Researcher: The target is the NIF system FeS cluster assembly NifU N-terminal domain-containing protein from Rhabditida.

Target sequence: MAFRLVPSTVRALSCPKVPLVTSTAKYHEKVIDHYENPRNVGALDKNDPNVGTGIVGAPACGDVMKLQIKVDENGKIVDAKFKTFGCGSAIASSSLATEWIRGKTIEYAGSIKNDQIAKELCLPPVKLHCSMLAQDAIEAALKDYKKKQGTKETAAGGESN

Starting nanobody, numbered sequentially along the chain: EVQLVESGGGTVQPGGSLRLSCEVSGTNFFILAMGWDRQAPGKQRELVATIDIYGDIKYADSVKGRFAISRDKDKNTVYLEMNNLKPEDTAVYYCDVLPVDEDDLRPIRSWGQGTQVTVSS

Predicted starting complex, target first:
């Protein structure tokens, strides 16, 4: 129900406080930085029971995003890696996402929403799908990790927290 | 690299039914979309149906209401159930997939060898 179609009325330069004039660049400096210097590029062992792997894509645009997390026994993300095939906004979104979740709990990672990513990077409306893919990639990685942990016998019976 | 094996084609009378299948095999891949194209003699290849990883389905107008696409998530297999077949459905049907290598994430569209469907009175 909350997942509605995106309105066709999208606007490019949507960042509310872009400086009056930038001589040539249309993109926020954080997008350029993450695009040119992506953080956490790489891969983790997908067969490690403590690694969650999320692969998501948008067939219409051709963007594909792989995000992997390694989680310790306390629920902390001790490593996060990504690879992305697609546009610069997709690379920047996944780079930022891995930077945010590294060192945080899986609960914190699960709370990240695409609008936070889009706002931080000042993504234009036509690129909002890139932040959505990053959110989807985190959720897919968390789901994969939790599925691997669920193969153990859950003797707690759902009590505790 | 992936390999595609189509099956289920054949000859049927008008009004009949057939079920095509396409099994995708290989190592280290993830499929973004699967579907079917067809090519009748002397005509250009046309899209028949597609299904993506989110379950979103599209059909050519000429087959809506008669054909149903589905996939088996566990076996990387796509099916096309063709009902109320007409002579104009006669064509070679090609499995059409968009696999992605899990390491470099590059999508490379691939087609099968094709399976003949003949509808004759």

Modeller: All structures and binding outcomes here are predicted from modelled complexes, not measured.

Researcher: What does p.Phe30His/p.Asp56Thr do?

Modeller: It is predicted to be beneficial and becomes the working design. In CDR1, Phe30 rests against the target's Ile55; histidine keeps that packing and adds a hydrogen bond to the Ile55 backbone. The binder's Leu32 and Ile53 also gain contact with target Val56, while its framework Lys73 comes near the like-charged target Lys143. CDR2 position 56 has no lasting contact before or after, so His30 is the likelier contributor, though the changes are not separated.

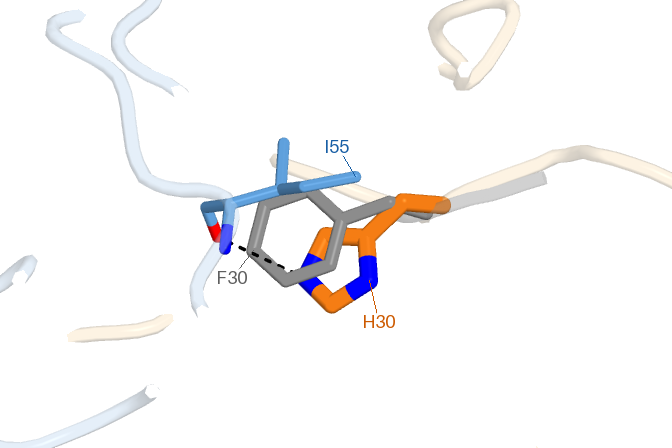
The p.Phe30His change beside target Ile55, with the old side chain gray, the new one orange and target residues blue. Dashes in these pictures mark polar contacts in a single prediction; the text goes by what most predictions agree on, which may be fewer bonds.

Researcher: And p.Glu102Arg?

Modeller: It is expected to reduce affinity sharply. Glu102, in CDR3, forms a salt bridge with the target's Lys46, lies against Ile55 and hydrogen-bonds through its backbone to Lys66. With arginine, no reliable binding arrangement emerges. Putting a positive charge near those lysines probably turns attraction into repulsion.

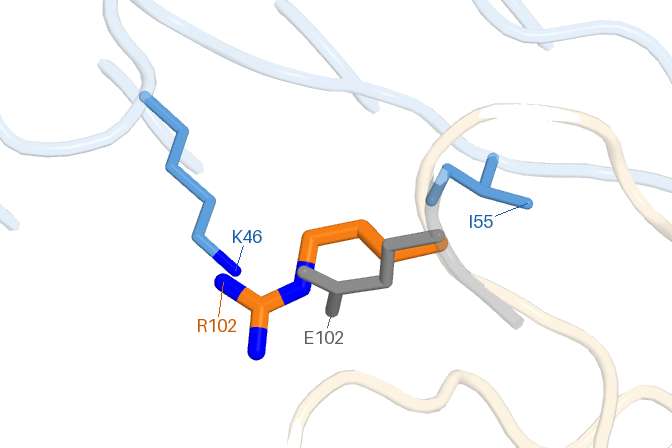
The p.Glu102Arg change with target Lys46 and Ile55.

Researcher: How does p.Ala33Gly/p.Leu105Phe/p.Pro107Tyr/p.Arg109Asp fare?

Modeller: The calculation strongly disfavors it and gives no dependable complex. In CDR3, Leu105 nestles among the target's Val64, Lys66, Lys83 and Thr84, and Pro107 meets Val64 and Phe85. Aromatic rings at both positions may crowd this surface. Ala33 in CDR1 only grazes target Pro59 and Arg109 has no regular partner, but either change could affect loop shape.

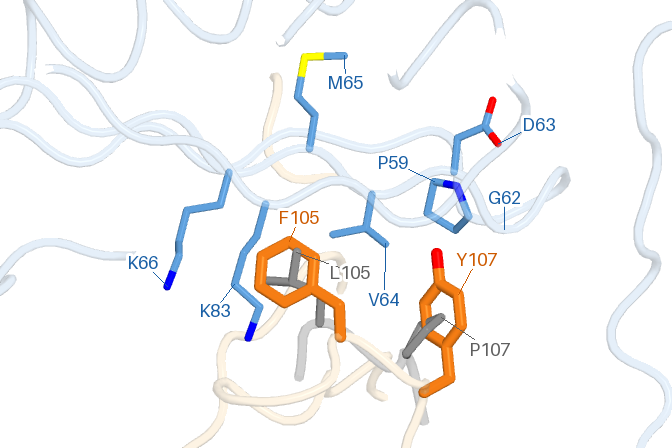
The p.Leu105Phe/p.Pro107Tyr changes with target residues including Val64, Lys66 and Lys83.

Researcher: What about p.Leu32Phe alone?

Modeller: This mutant is expected to be a weaker binder. Leu32, in CDR1, fits against Val56 and Gly57 on a target strand, and with phenylalanine the binder's placement becomes uncertain. Both side chains are hydrophobic, so the ring's size or flat shape is the likely difficulty.

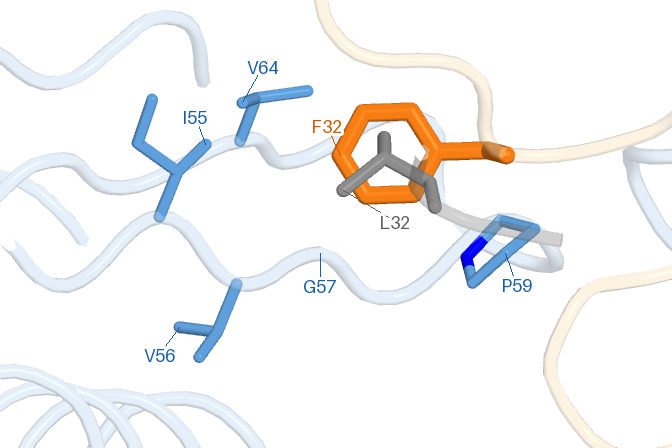
The p.Leu32Phe change near target Val56 and Gly57.

Researcher: Next is p.Leu32Ile/p.Tyr54Asp/p.Leu105Ala/p.Arg106Gln.

Modeller: The modelled interaction gets much weaker, with no trustworthy new contacts to inspect. Tyr54, in CDR2, hydrogen-bonds to the target's Gly57 backbone and to Asp136, against which it also packs; aspartate would put like charges together. Alanine removes most of Leu105's packing surface, isoleucine reshapes the contact at 32, and glutamine replaces an arginine lying on target Phe85. Any of these could contribute.

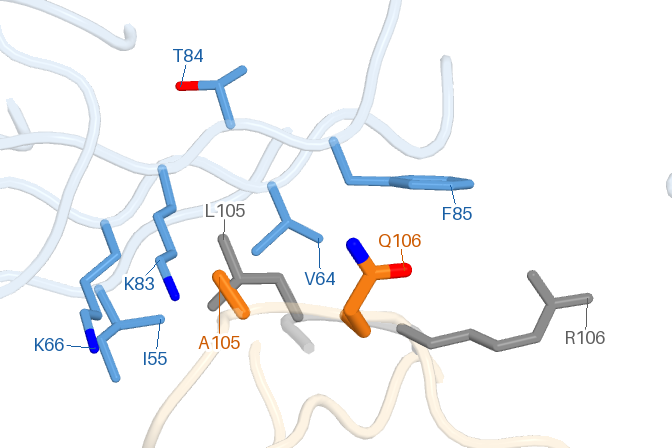
The p.Leu105Ala/p.Arg106Gln changes with target Val64, Lys66, Lys83, Thr84 and Phe85.

Researcher: What happens with p.Tyr54Arg?

Modeller: It is predicted to be neutral, so the working design keeps tyrosine. Arginine still leans on the target's helical Asp136 and now forms a salt bridge with it. However, the hydrogen bond to Gly57 goes, as does the binder's Ile53 contact with target Val56. The gain and losses plausibly cancel.

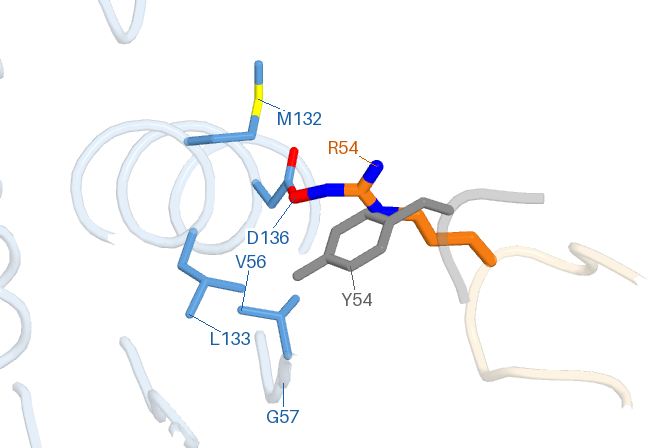
The p.Tyr54Arg change with target Val56, Gly57 and Asp136.

Researcher: And p.Asn28Ile/p.Tyr54Phe/p.Leu98Tyr/p.Asp103Thr?

Modeller: That combination is predicted to be highly deleterious, and its docking is unreliable. Isoleucine cannot reproduce the hydrogen bond from CDR1's Asn28 to target Lys46, and phenylalanine lacks Tyr54's hydroxyl. In CDR3, tyrosine adds bulk where Leu98 meets target Pro59. Asp103 bonds to target Lys83 through its backbone, which threonine could preserve, though without the negative charge. Lost polar interactions may matter, but no change is isolated.

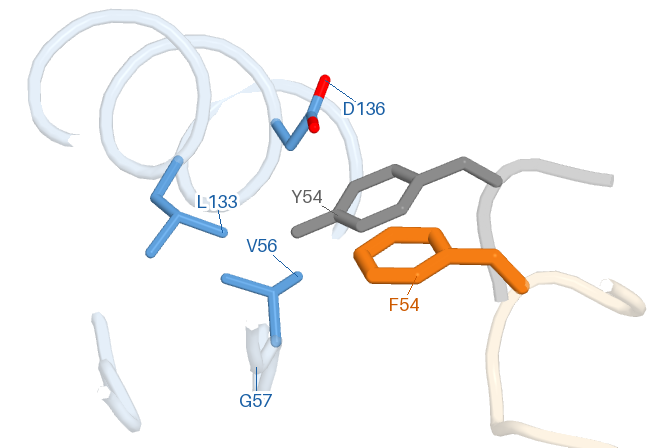
The p.Tyr54Phe change with target Gly57 and Asp136.

Researcher: How about p.Tyr54His/p.Leu105Tyr?

Modeller: A far weaker binder is expected, with no well-defined position on the target. Histidine is shorter than tyrosine and may not reach target Gly57 and Asp136. Tyrosine at 105 brings a large ring with a polar tip into the space leucine fills beside target Val64, where it may fit poorly.

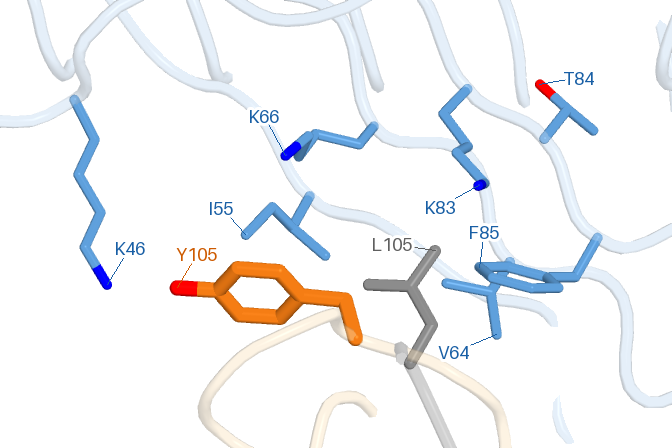
The p.Leu105Tyr change among target Val64, Lys66, Lys83 and Thr84.

Researcher: What comes of p.Ile53Val/p.Tyr54Thr/p.Glu102Asp/p.Leu105Ile?

Modeller: It is heavily disfavored by the calculation, which settles on no convincing complex. Valine, threonine and aspartate all shorten side chains, respectively those reaching the target's Val56, Asp136 and Lys46. Isoleucine keeps leucine's size but branches closer to the backbone. Reduced reach is a reasonable suspicion, though this says little about any single change.

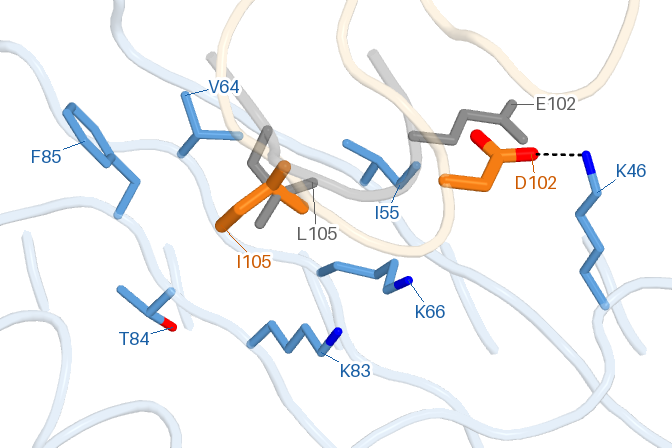
The p.Leu105Ile/p.Glu102Asp changes with target Lys46, Val64, Lys66 and Lys83.

Researcher: Consider p.Glu102Arg/p.Asp103Arg/p.Leu105Asp/p.Pro107Leu.

Modeller: Affinity is expected to fall steeply, and the binding geometry is unresolved. Arg102 is already strongly disfavored alone. Arg103 adds more positive charge near the target's lysines, Asp105 puts a charge into a largely hydrophobic contact, and Leu107 removes proline's restraint on the loop beside target Phe85.

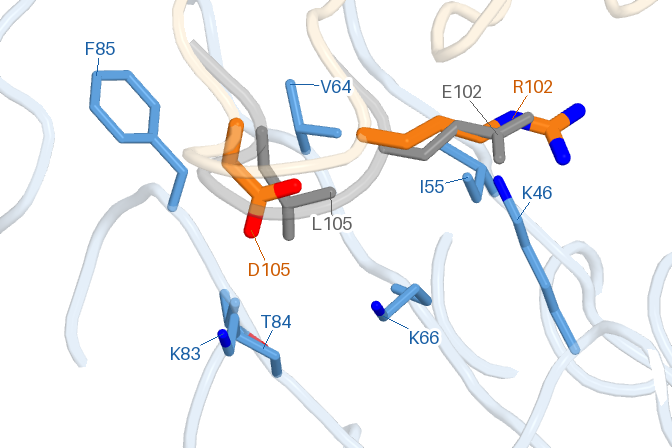
The p.Leu105Asp/p.Glu102Arg changes with target Lys46, Ile55, Val64 and Lys66.

Researcher: What does p.Ile53Gln give?

Modeller: The modelled interaction gets stronger, and this becomes the working design. Ile53, in CDR2, simply packs against target Val56. Glutamine retains that contact while hydrogen-bonding to the backbone of target Ile55 and Gly57, so its amide seems well suited to this strand's available backbone groups. The binder's Lys73 also no longer sits close to target Lys143, which may relieve some repulsion.

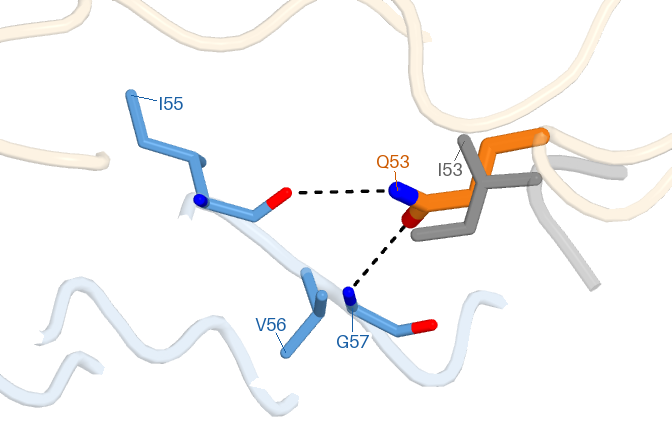
The p.Ile53Gln change along target Ile55, Val56 and Gly57.

Researcher: And p.Leu32Arg/p.Tyr54Arg/p.Val100Ile/p.Asp103Glu?

Modeller: It is predicted to be strongly deleterious, leaving no credible bound model. Arg32 places a long, charged side chain where leucine touches target Gly57. Isoleucine enlarges CDR3's Val100 against target Val64, and glutamate lengthens Asp103 near target Lys83. Arg54 was neutral in the earlier background, so the other changes look more suspect.

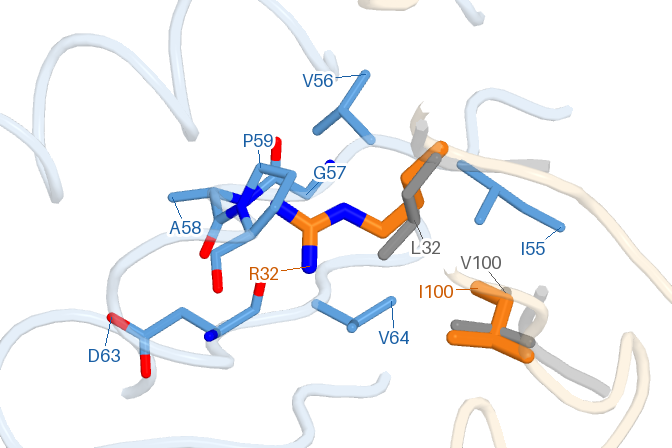
The p.Leu32Arg/p.Val100Ile changes with target Gly57, Pro59 and Val64.

Researcher: What about p.Leu105Phe by itself?

Modeller: It is expected to reduce affinity. The binder shifts, and Phe105 lies against the target's Ile55 and Lys66, giving up leucine's contacts with Val64, Lys83 and Thr84. His30 loses its hold on target Ile55. Leu32 trades target Gly57 for Ile55 and Val64, and Tyr54 gains a hydrogen bond to the Ile55 backbone, but these apparently do not compensate. A ring that fits poorly at 105 seems to displace the other loops too.

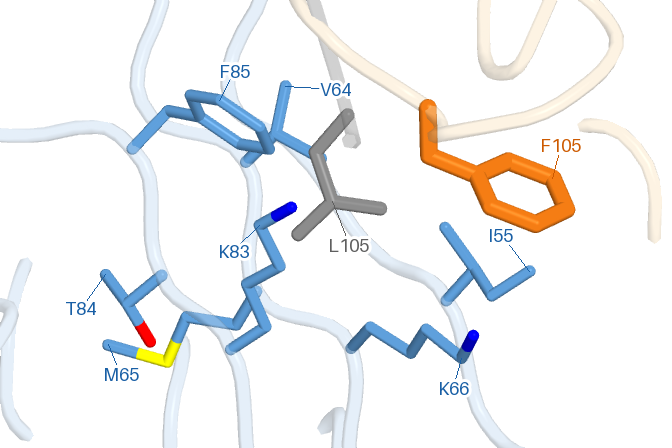
The p.Leu105Phe change with target Ile55, Val64, Lys66, Lys83 and Thr84.

Researcher: How does p.Asn28Glu/p.Leu32Phe/p.Glu102Asp/p.Leu105Ile do?

Modeller: The modelled interaction weakens greatly, and the binder finds no clear orientation. Phe32 was already disfavored alone. Glu28 and Asp102 alter both partners of target Lys46: the charges suit a lysine, but the lengths may not. Ile105 again accompanies Asp102, so their effects remain entangled.

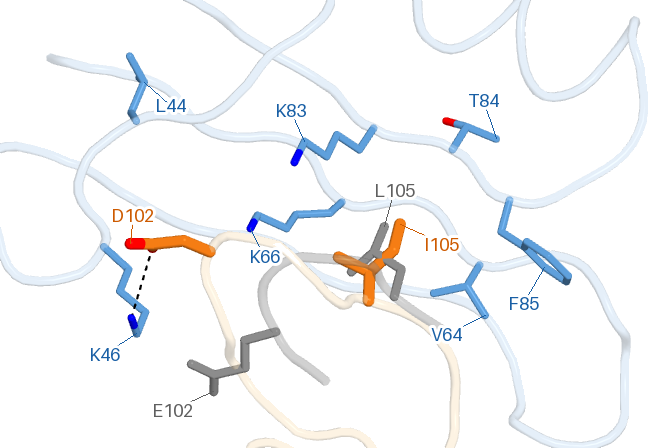
The p.Leu105Ile/p.Glu102Asp changes near target Lys46, Lys66 and Phe85.

Researcher: And p.Tyr54Lys?

Modeller: That is expected to enhance affinity, and it is carried into the working design. Lysine replaces tyrosine's hydrogen bond and packing at target Asp136 with a salt bridge, although Gln53 loses its packing on target Val56. Charge alone may not explain the gain, since arginine made the same bridge and was neutral. Lysine's slimmer tip could matter, as could having Gln53 now bonded to the target strand.

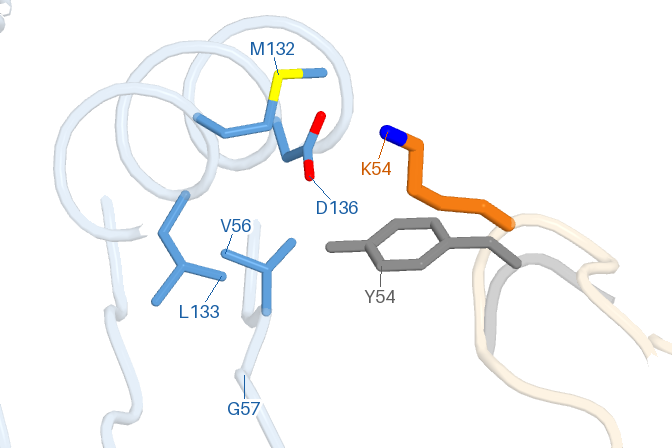
The p.Tyr54Lys change with target Val56, Gly57 and Asp136.

Researcher: What follows from p.Lys54Arg/p.Leu105Arg?

Modeller: This is expected to be a much weaker binder, and its complex cannot be modelled with confidence. Arginine at 54 could still pair with target Asp136. The likelier problem is Arg105, which replaces a compact hydrophobic side chain with a positive charge beside target Lys66 and Lys83.

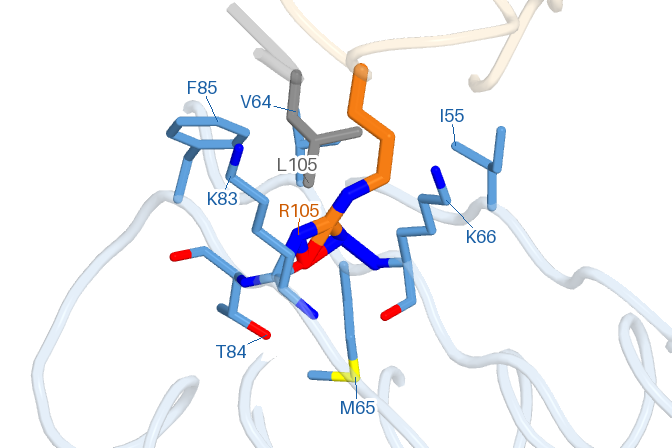
The p.Leu105Arg change with target Val64, Lys66 and Lys83.

Researcher: What is the effect of p.Ile108Val?

Modeller: The calculation shows essentially no difference, and the working design stays as it is. Neither residue at this CDR3 position makes sustained contact with the target, which fits the indifference to losing a methyl group.

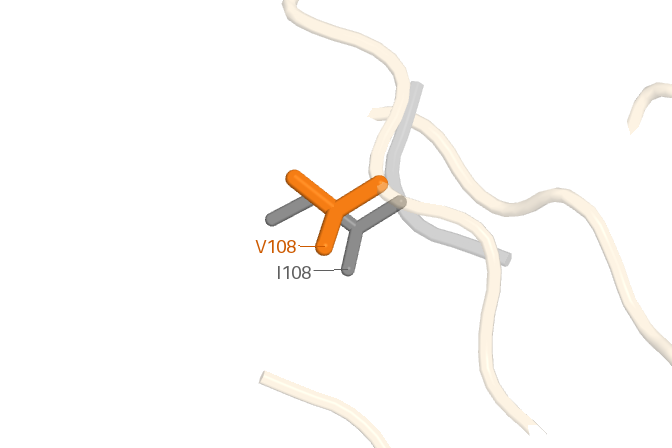
The p.Ile108Val change, with no target residue near enough to draw.

Researcher: And p.Ile57Lys/p.Pro99Trp/p.Leu105Ile/p.Ile108Val?

Modeller: It is favored by the calculation and becomes the working design. Ile105 keeps leucine's contacts with the target's Val64, Lys66, Lys83 and Thr84 and also reaches Phe85. Binder positions 57, in CDR2, and 99 and 108, in CDR3, stay out of steady contact before and after. The added packing is a plausible explanation, but Lys57 or Trp99 could act indirectly. The earlier losses with Ile105 may therefore reflect the changes accompanying it.

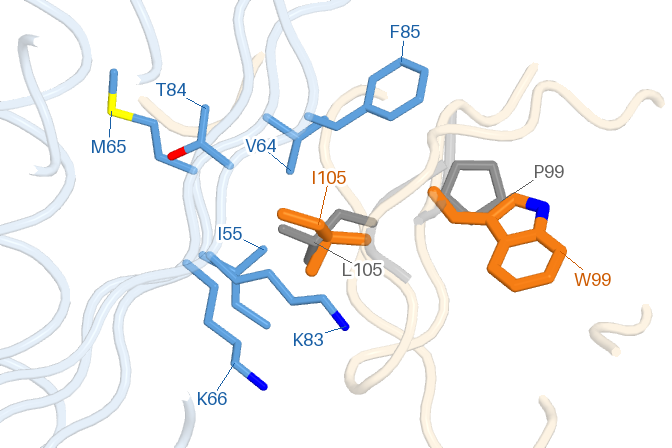
The p.Leu105Ile/p.Pro99Trp changes with target Val64, Lys66, Lys83, Thr84 and Phe85.

Researcher: Which design comes out best overall?

Modeller: That one. It carries p.Phe30His/p.Ile53Gln/p.Tyr54Lys/p.Asp56Thr/p.Ile57Lys/p.Pro99Trp/p.Leu105Ile/p.Ile108Val and is predicted to bind far more strongly than the starting nanobody, with a confidently modelled interface.

Final sequence: EVQLVESGGGTVQPGGSLRLSCEVSGTNFHILAMGWDRQAPGKQRELVATIDQKGTKKYADSVKGRFAISRDKDKNTVYLEMNNLKPEDTAVYYCDVLWVDEDDIRPVRSWGQGTQVTVSS

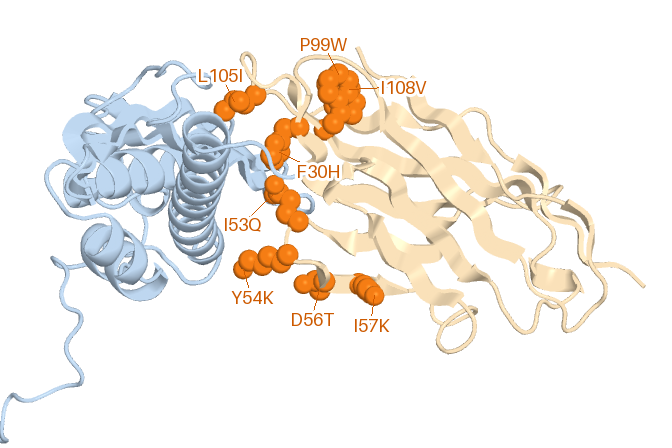
The final complex, with the target pale blue, the binder pale orange and side chains differing from the start as orange spheres.

Researcher: So what does this target want from a binder?

Modeller: Along the target's Ile55 to Gly57 strand, the predictions favor side chains that hydrogen-bond to backbone, as the binder's His30 and Gln53 do, with Leu32 packing alongside. They favor complementary charges too: Lys54 facing target Asp136, and Glu102 facing target Lys46, supported by Asn28.

In CDR3, they favor isoleucine or leucine at 105, among the target's Val64, Lys66, Lys83 and Thr84. The binder's Leu98, Val100, Arg106 and Pro107 cover target Pro59, Val64 and Phe85, while the Asp103 backbone bonds to target Lys83. These supporting residues were changed only in combinations, so their individual needs are less certain.

The clearest things to avoid are arginine at 102 and phenylalanine at 32 or 105, each disfavored alone. Combined changes also argue, more tentatively, against a tiny, charged or tyrosine side chain at 105, and against shortening those at 54 and 102.